# Substitutions at a nanobody interface with ribosomal protein bL17

Target, bacterial large ribosomal subunit protein bL17: MARRNIRGKTGVRFKAGWTKAKNKSMLRNVVSELIVYGRVKVTHATAKQLVSLADRLVTYAKRGDLHSRRLAARYVRPIIADKKTGQTALQKLFDEVAPRYVDRNGGYTRILKLDNREGDNAPICLVELV

Starting nanobody, numbered sequentially along the chain: QVQLVESGGGLVQAGGSLRLSCAASGFTFSREIMHWYRQAPGKEREWVAAISSSGSRTHYADSVKGRFTISRDNAKNTVYLQMNSLKPEDTAVYYCNVREWRGNRILGNYWGQGTQVTVSA

Predicted starting complex, target first:
């Protein structure tokens, strides 16, 4: 058991669940943008997490059953992918994105390292659906 | 307005070389990632290579690694693709591409008209 006792409601070091909830929310945002636009700019740390999530979501969408759609919906935001048709990001994942990959098992994204961000020198990546 | 104009395509025998150029205008070229894509007849457009805004980082599809080299000249607003050891499978229309960003939001995704590369056996 590597975890220390939670000291109080504001103990930052012991609020892993608090940090994990913010991280999940951020990942939901960026994976939804990835589905809608096919690409997103993120830090390298986020890119590594995003690749894992994107692979799972495409795998769910390739199965296409109701259970897989419900699992994907826990991550994909209810944003509109196409204003003209009213297509949602989840619909785009299942109806447009996943069919591209019927002959591929895993590896649905590429990570392209970019120049570091000027202000804080953060390592920035472009993550794209292949 | 954004314009991308590819040139340098042609007919070449297998094992040969070509150098493609893409002249860019209508955006701040030195701030944007540039890409090359290609599309063979009856196939989806596929990614080939990318280069960071400074030119310091390059990326390649597995099918072209070791044979193709992407480069850029920010003073001339031009991106290049040096293609060596060409194979018949490299036959395609080659496109340069830029995605213009404001922060994390895409403002636009622009393509040139393409240049034909044909590699004969």

All structures and effects of substitutions described here are inferred from computational predictions rather than measured.

## The CDR3 and CDR2 contacts

Variant 1 combines R99Y, N104D and I106T, which produce tighter predicted binding. Binder Arg99 forms a salt bridge with target Glu128 but lies near the like-charged target Arg39. Tyr99 keeps the packing against Arg39 without the repulsion, a plausible source of the gain, while binder His35 acquires a hydrogen bond to Glu128. Asp104 and Thr106 make little contact. This variant becomes the parent sequence.

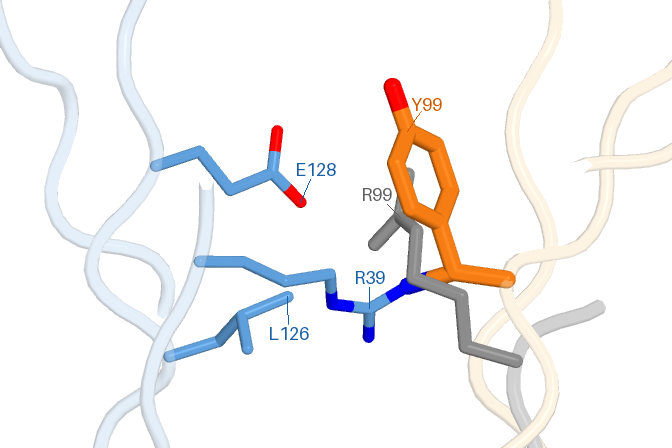
R99Y beside target Arg39, Leu126 and Glu128, with the old side chain gray, the new one orange and target residues blue. Here and below, any dashes link polar atoms that lie close in one sampled model; a bond that most other predictions lack is treated as absent in the text.

In variant 2, S54H and H59I likely make the nanobody a far looser binder than the parent sequence. Binder Ser54 hydrogen-bonds to target Asp115, and His59 rests against target Leu112 and Lys113, bonding to the latter's backbone. The variant cannot be placed reliably, so loss of these bonds is only a possible cause.

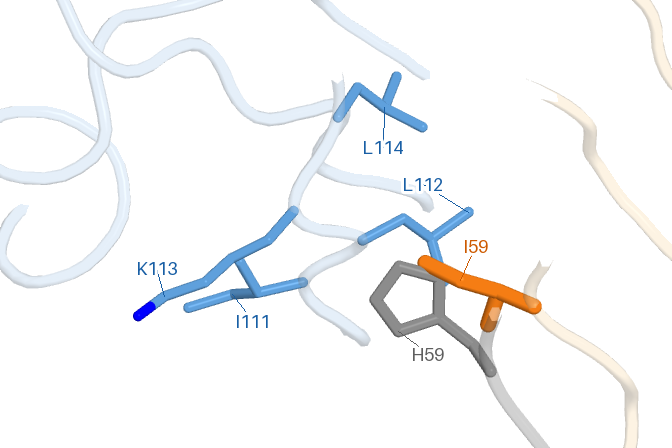
H59I with target Ile111, Leu112, Lys113 and Leu114.

For variant 3, S54H with R57I, the prediction is greatly weakened binding. The substitutions remove the serine that bonds to target Asp115 and the arginine lying along target Lys113 and Leu114. Again no dependable pose emerges. S54H is common to both losses but is never tested alone.

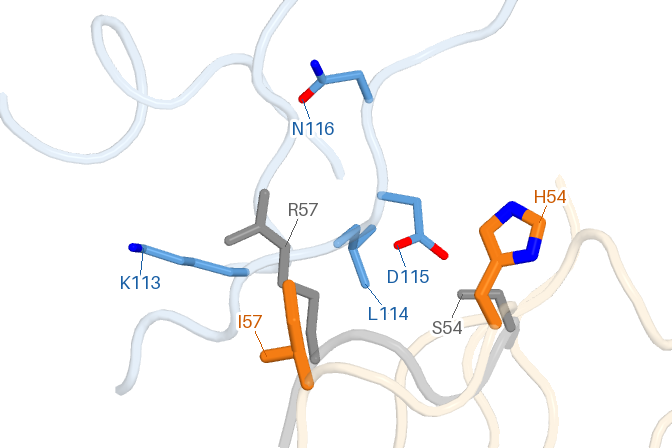
R57I and S54H near target Lys113, Leu114, Asp115 and Asn116.

Variant 4, with T106Y and N109D, is predicted to improve affinity greatly. Whereas Thr106 only grazes target Tyr37, the larger Tyr106 packs against target Tyr37 and Arg39 and hydrogen-bonds to the arginine. Binder Tyr99 also reaches target Leu126 and replaces His35 in bonding to Glu128. Asp109 has no stable contact, which suggests, without proving, that the new ring matters more. Both substitutions are carried forward.

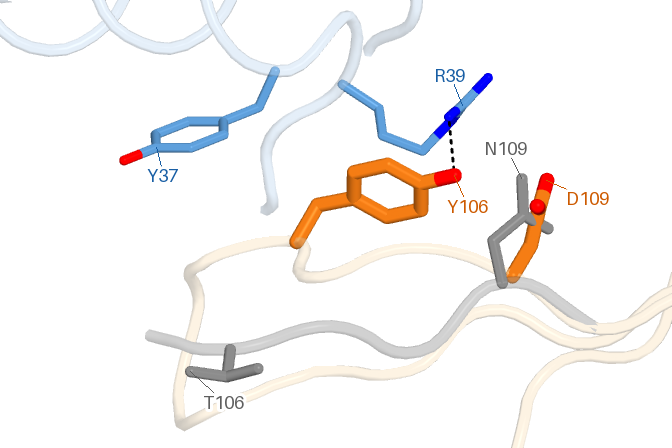
T106Y and N109D with target Tyr37 and Arg39, the old binder superimposed on the new pose.

The reversions Y99R and D104N in variant 5 produce weaker predicted binding. Position 104 touches target Lys41 either way. Arg99 recovers its salt bridge to target Glu128, but gives up packing on Leu126 and returns positive charge beside Arg39. These costs appear to outweigh even a new salt bridge from binder Asp109 to target Arg39.

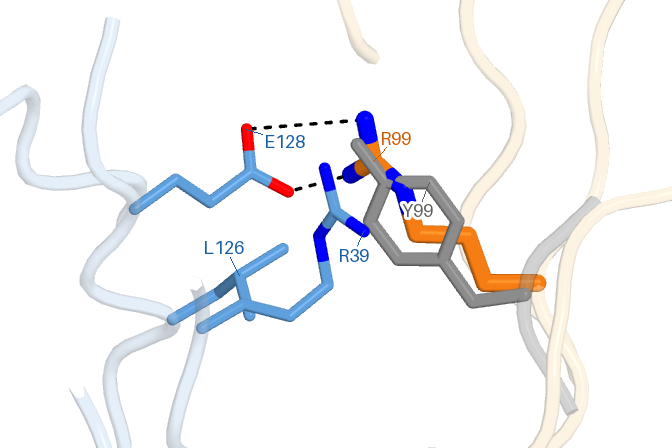
Y99R with target Arg39, Leu126 and Glu128.

In variant 6, A50D and R57P likely yield a much looser binder, for which no credible pose is found. Binder Ala50 lies at the edge of target Leu112, where a carboxylate may be poorly solvated. Proline removes the long side chain resting on target Lys113 and Leu114 and could distort CDR2.

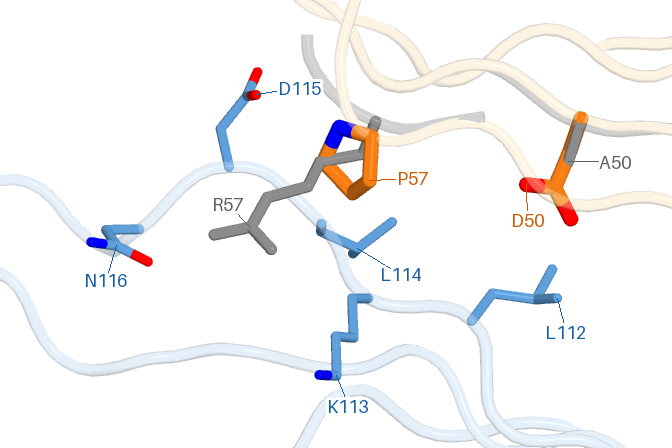
R57P and A50D beside target Leu112 through Asn116, the variant superimposed on the earlier design's pose.

## Around binder positions 57 and 99

For variant 7, R57L with Y99T, the prediction is improved binding. Leu57 preserves packing on target Lys113 and Leu114 while removing a positive charge near the lysine. The small Thr99 gives up the tyrosine's contacts but hydrogen-bonds to target Arg39, as binder His35 now does, and binder Ile33 reaches target Leu126. These changes seem to offset the hydrogen bonds lost by binder Ser52 and Tyr106. This is the new parent sequence.

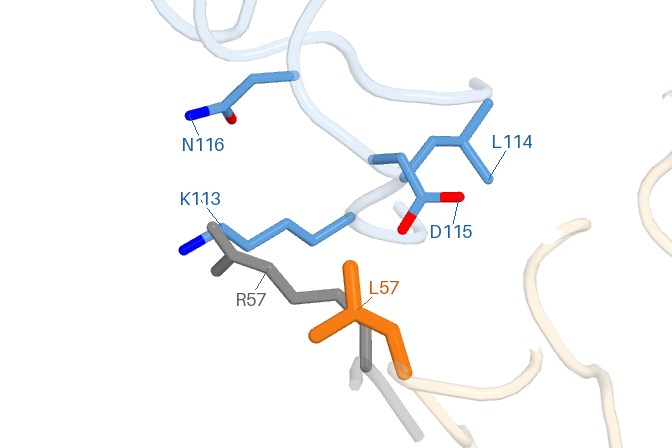
R57L against target Lys113, Leu114, Asp115 and Asn116.

Variant 8, with S52P and T99G, is expected to weaken affinity. Pro52 gains packing on target Leu114, but Gly99 has no hydroxyl to offer target Arg39. Hydrogen bonds from binder His35, Ser56 and Gly103 also disappear, suggesting that both loops are disturbed.

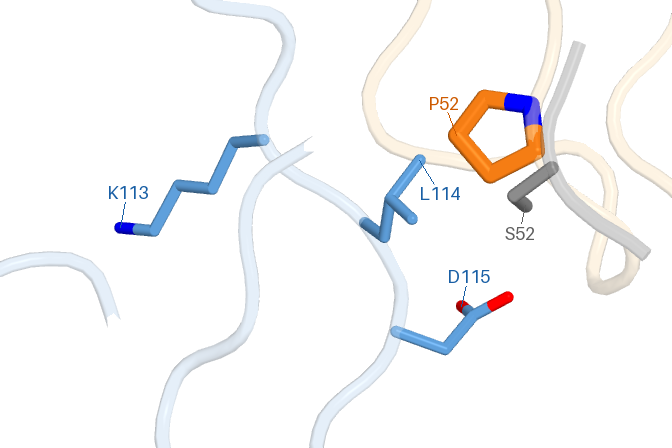
S52P near target Lys113, Leu114 and Asp115.

L57N and T99R, in variant 9, produce far weaker predicted binding. The polar Asn57 retains contact with target Lys113 but not the hydrophobic Leu114. Arg99 pairs with target Glu128, yet again brings like charge close to Arg39, and binder His35 loses its bonds to both. The salt bridge appears to be poor compensation.

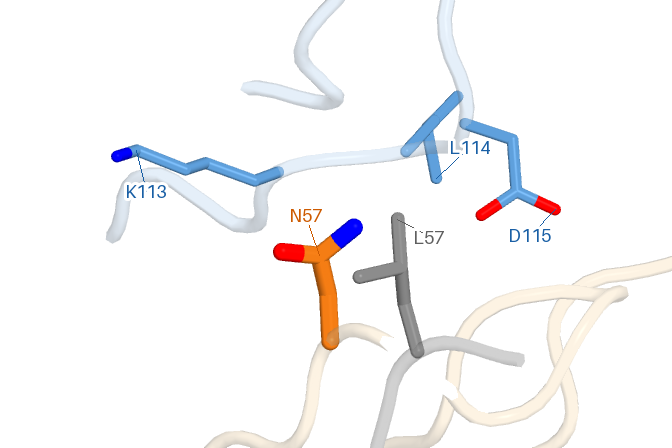
L57N with target Lys113, Leu114 and Asp115.

In variant 10, L57D and D104Y likely make the binder looser than the parent sequence. Asp104 scarcely reaches target Lys41, whereas Tyr104 covers Lys41, Val42 and Ile124. However, Asp57 loses target Leu114, binder Trp47 leaves target Leu112, and binder Ser56 no longer bonds to Asp115. A cost at position 57 may therefore mask useful packing at 104.

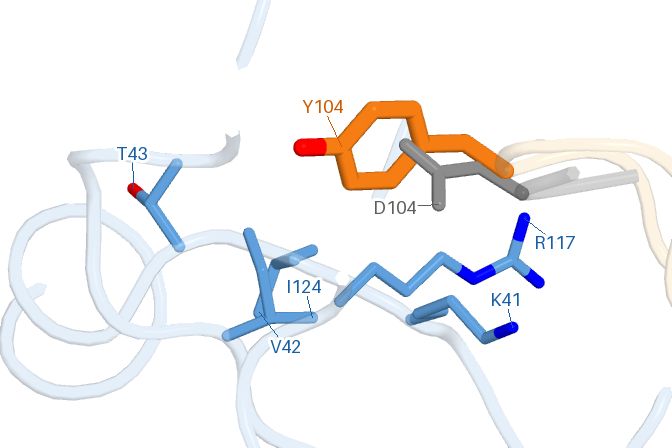
D104Y among target Lys41, Val42, Thr43, Arg117 and Ile124.

## The surroundings of target Arg39

For variant 11, carrying I33V, H35R and Y106D, the prediction is sharply weakened binding. The shorter Val33 no longer reaches target Leu126, and Asp106 trades packing on target Tyr37 for a salt bridge with Arg39. Arg35 pairs with target Glu128 but places positive charge beside Arg39, which loses its hydrogen bonds to binder Tyr37, Asn97 and Thr99. The new ion pairs apparently cannot replace that network and the lost packing.

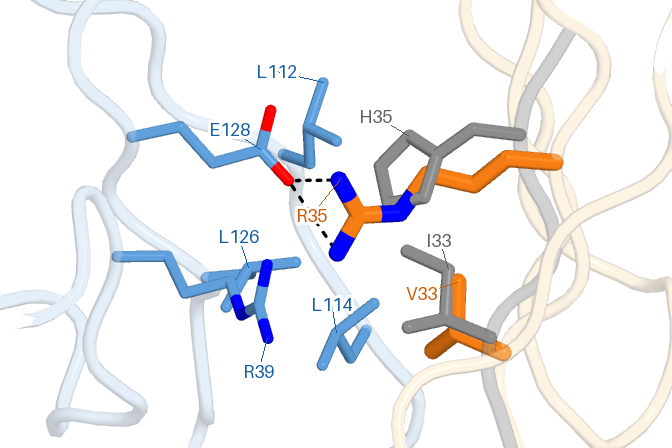
H35R and I33V with target Arg39, Leu112, Leu114, Leu126 and Glu128.

Variant 12, with L57I, N97D and Y106F, lowers the computed affinity. Ile57 and Phe106 keep the packing partners of their predecessors. Asp97 converts a hydrogen bond with target Arg39 into a salt bridge, but binder His35 and Thr99 stop bonding to that arginine, which may account for the loss.

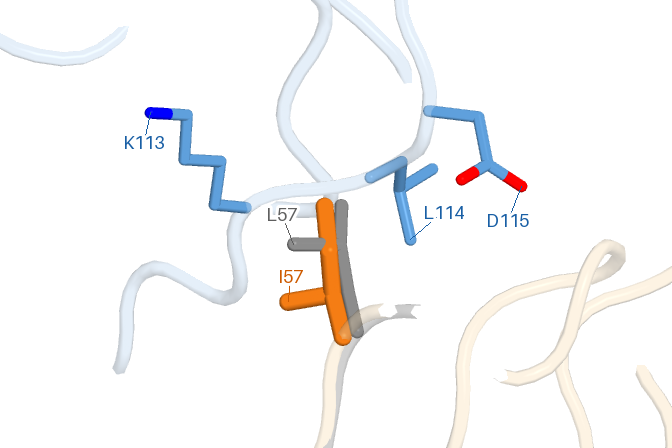
L57I beside target Lys113, Leu114 and Asp115.

T99R and D104N, in variant 13, produce much weaker modelled binding. Asn104 packs against target Lys41, while Arg99 again bridges to target Glu128 at the price of like charge near Arg39. The bonds from binder Thr99 and His35 to Arg39 vanish, as does the contact of binder Ile33 with target Leu126. Every return to Arg99 thus accompanies a predicted loss.

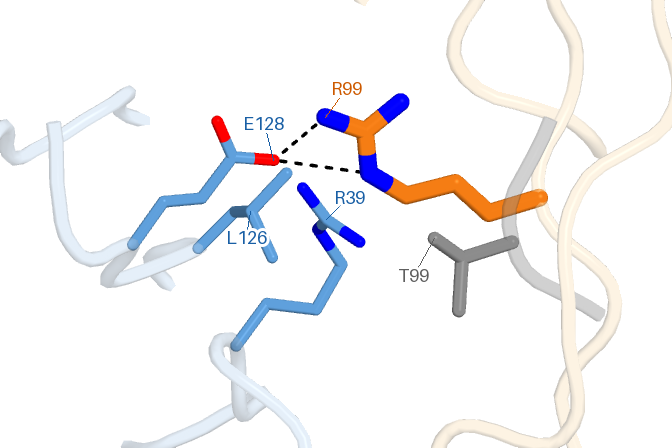
T99R near target Arg39, Leu126 and Glu128.

In variant 14, T99W, G103R and D109Q likely give a far looser binder. Trp99 spreads over target Tyr37, Gly38 and Arg39, but its bulk may disrupt the polar network, since the hydrogen bonds of binder Thr99 and His35 are lost. Neither Arg103 nor Gln109 holds a steady contact, so a backbone bond to target Lys41 and a salt bridge to Arg39 also go.

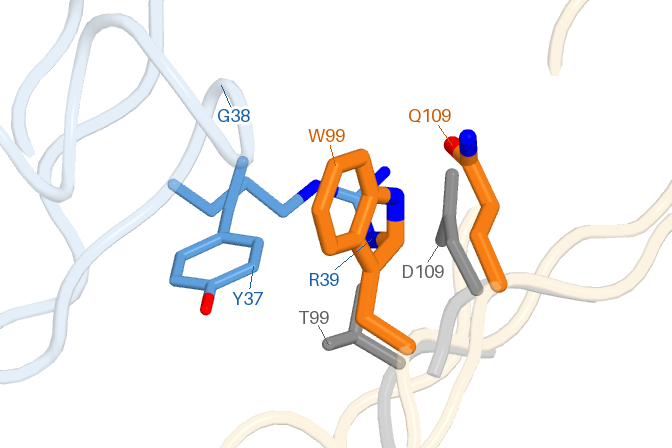
T99W and D109Q with target Tyr37, Gly38 and Arg39.

## Nonpolar contacts of CDR2 and CDR3

For variant 15, L57V with Y106F, the prediction is weakened binding. Val57 touches target Lys113 but seems too short to reach Leu114. Phe106 still lies against target Tyr37. Binder His35 and Thr99 lose their bonds to target Arg39, as in the other Phe106 variant, although the contacts do not show why.

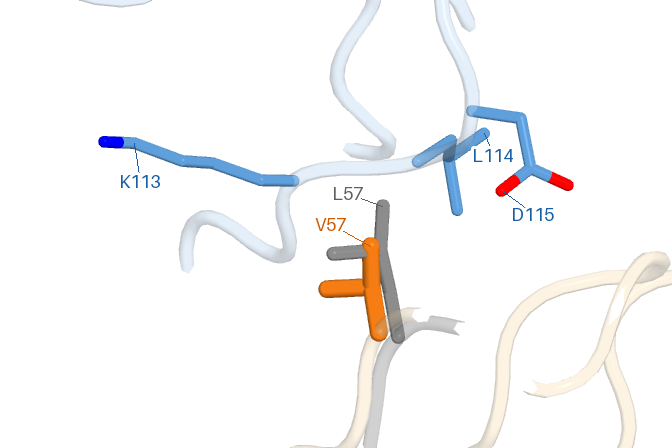
L57V against target Lys113, Leu114 and Asp115.

Variant 16, with S52V and D104F, is predicted to improve affinity. Ser52 only brushes target Asp115, whereas Val52 packs against both Leu114 and Asp115. Phe104 covers target Lys41, Val42 and Ile124, as Tyr104 does in variant 10, but here Leu57 is retained. Added nonpolar contact at either or both sites probably outweighs the lost bond between binder His35 and target Glu128. Both substitutions are kept.

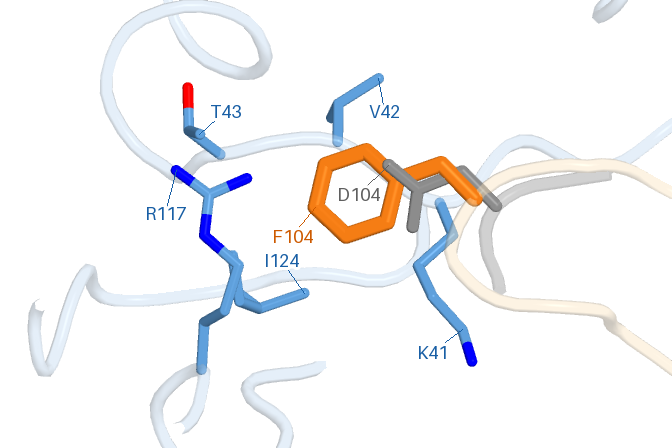
D104F among target Lys41, Val42, Thr43, Arg117 and Ile124.

## The whole interface

Variant 16 is the best design overall, with a confidently modelled interface and far tighter predicted binding than the starting nanobody. It carries S52V, R57L, R99T, N104F, I106Y and N109D.

Final sequence: QVQLVESGGGLVQAGGSLRLSCAASGFTFSREIMHWYRQAPGKEREWVAAIVSSGSLTHYADSVKGRFTISRDNAKNTVYLQMNSLKPEDTAVYYCNVTEWRGFRYLGDYWGQGTQVTVSA

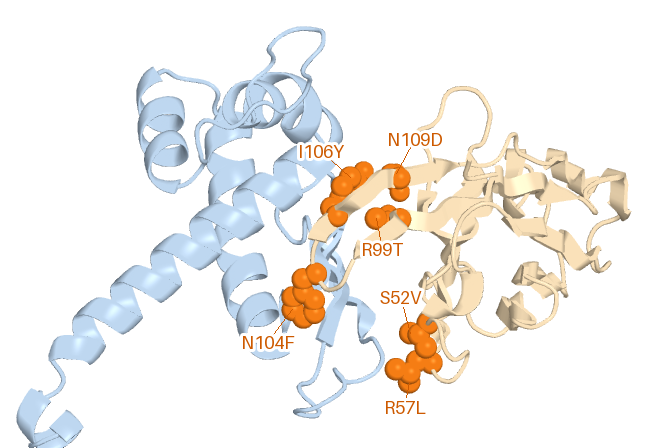
The final complex, with the target pale blue, the binder pale orange and side chains that differ from the start as orange spheres.

Because substitutions are always tested together, preferences at single positions remain inferences. Around target Arg39, the predictions favor neutral hydrogen-bonding partners, namely binder His35, Tyr37, Asn97 and Thr99, with Asp109 supplying a salt bridge. They favor aromatic CDR3 side chains nearby: Trp101 on target Arg39 through Lys41 and Leu126, Phe104 on target Lys41, Val42 and Ile124, and Tyr106 on target Tyr37.

Target Leu114 is best served by aliphatic residues, binder Ile33, Val52 and Leu57. On either side, binder Trp47 and His59 cover target Leu112, and the small hydroxyl side chains of Ser54 and Ser56 bond to target Asp115.

The predictions disfavor arginine at binder positions 35 and 99, even when it gains a salt bridge, and glycine or tryptophan at 99. They also weigh against proline at 52 or 57, shorter or polar replacements for Leu57, histidine at 54, and combinations that strip hydrogen bonds from target Arg39.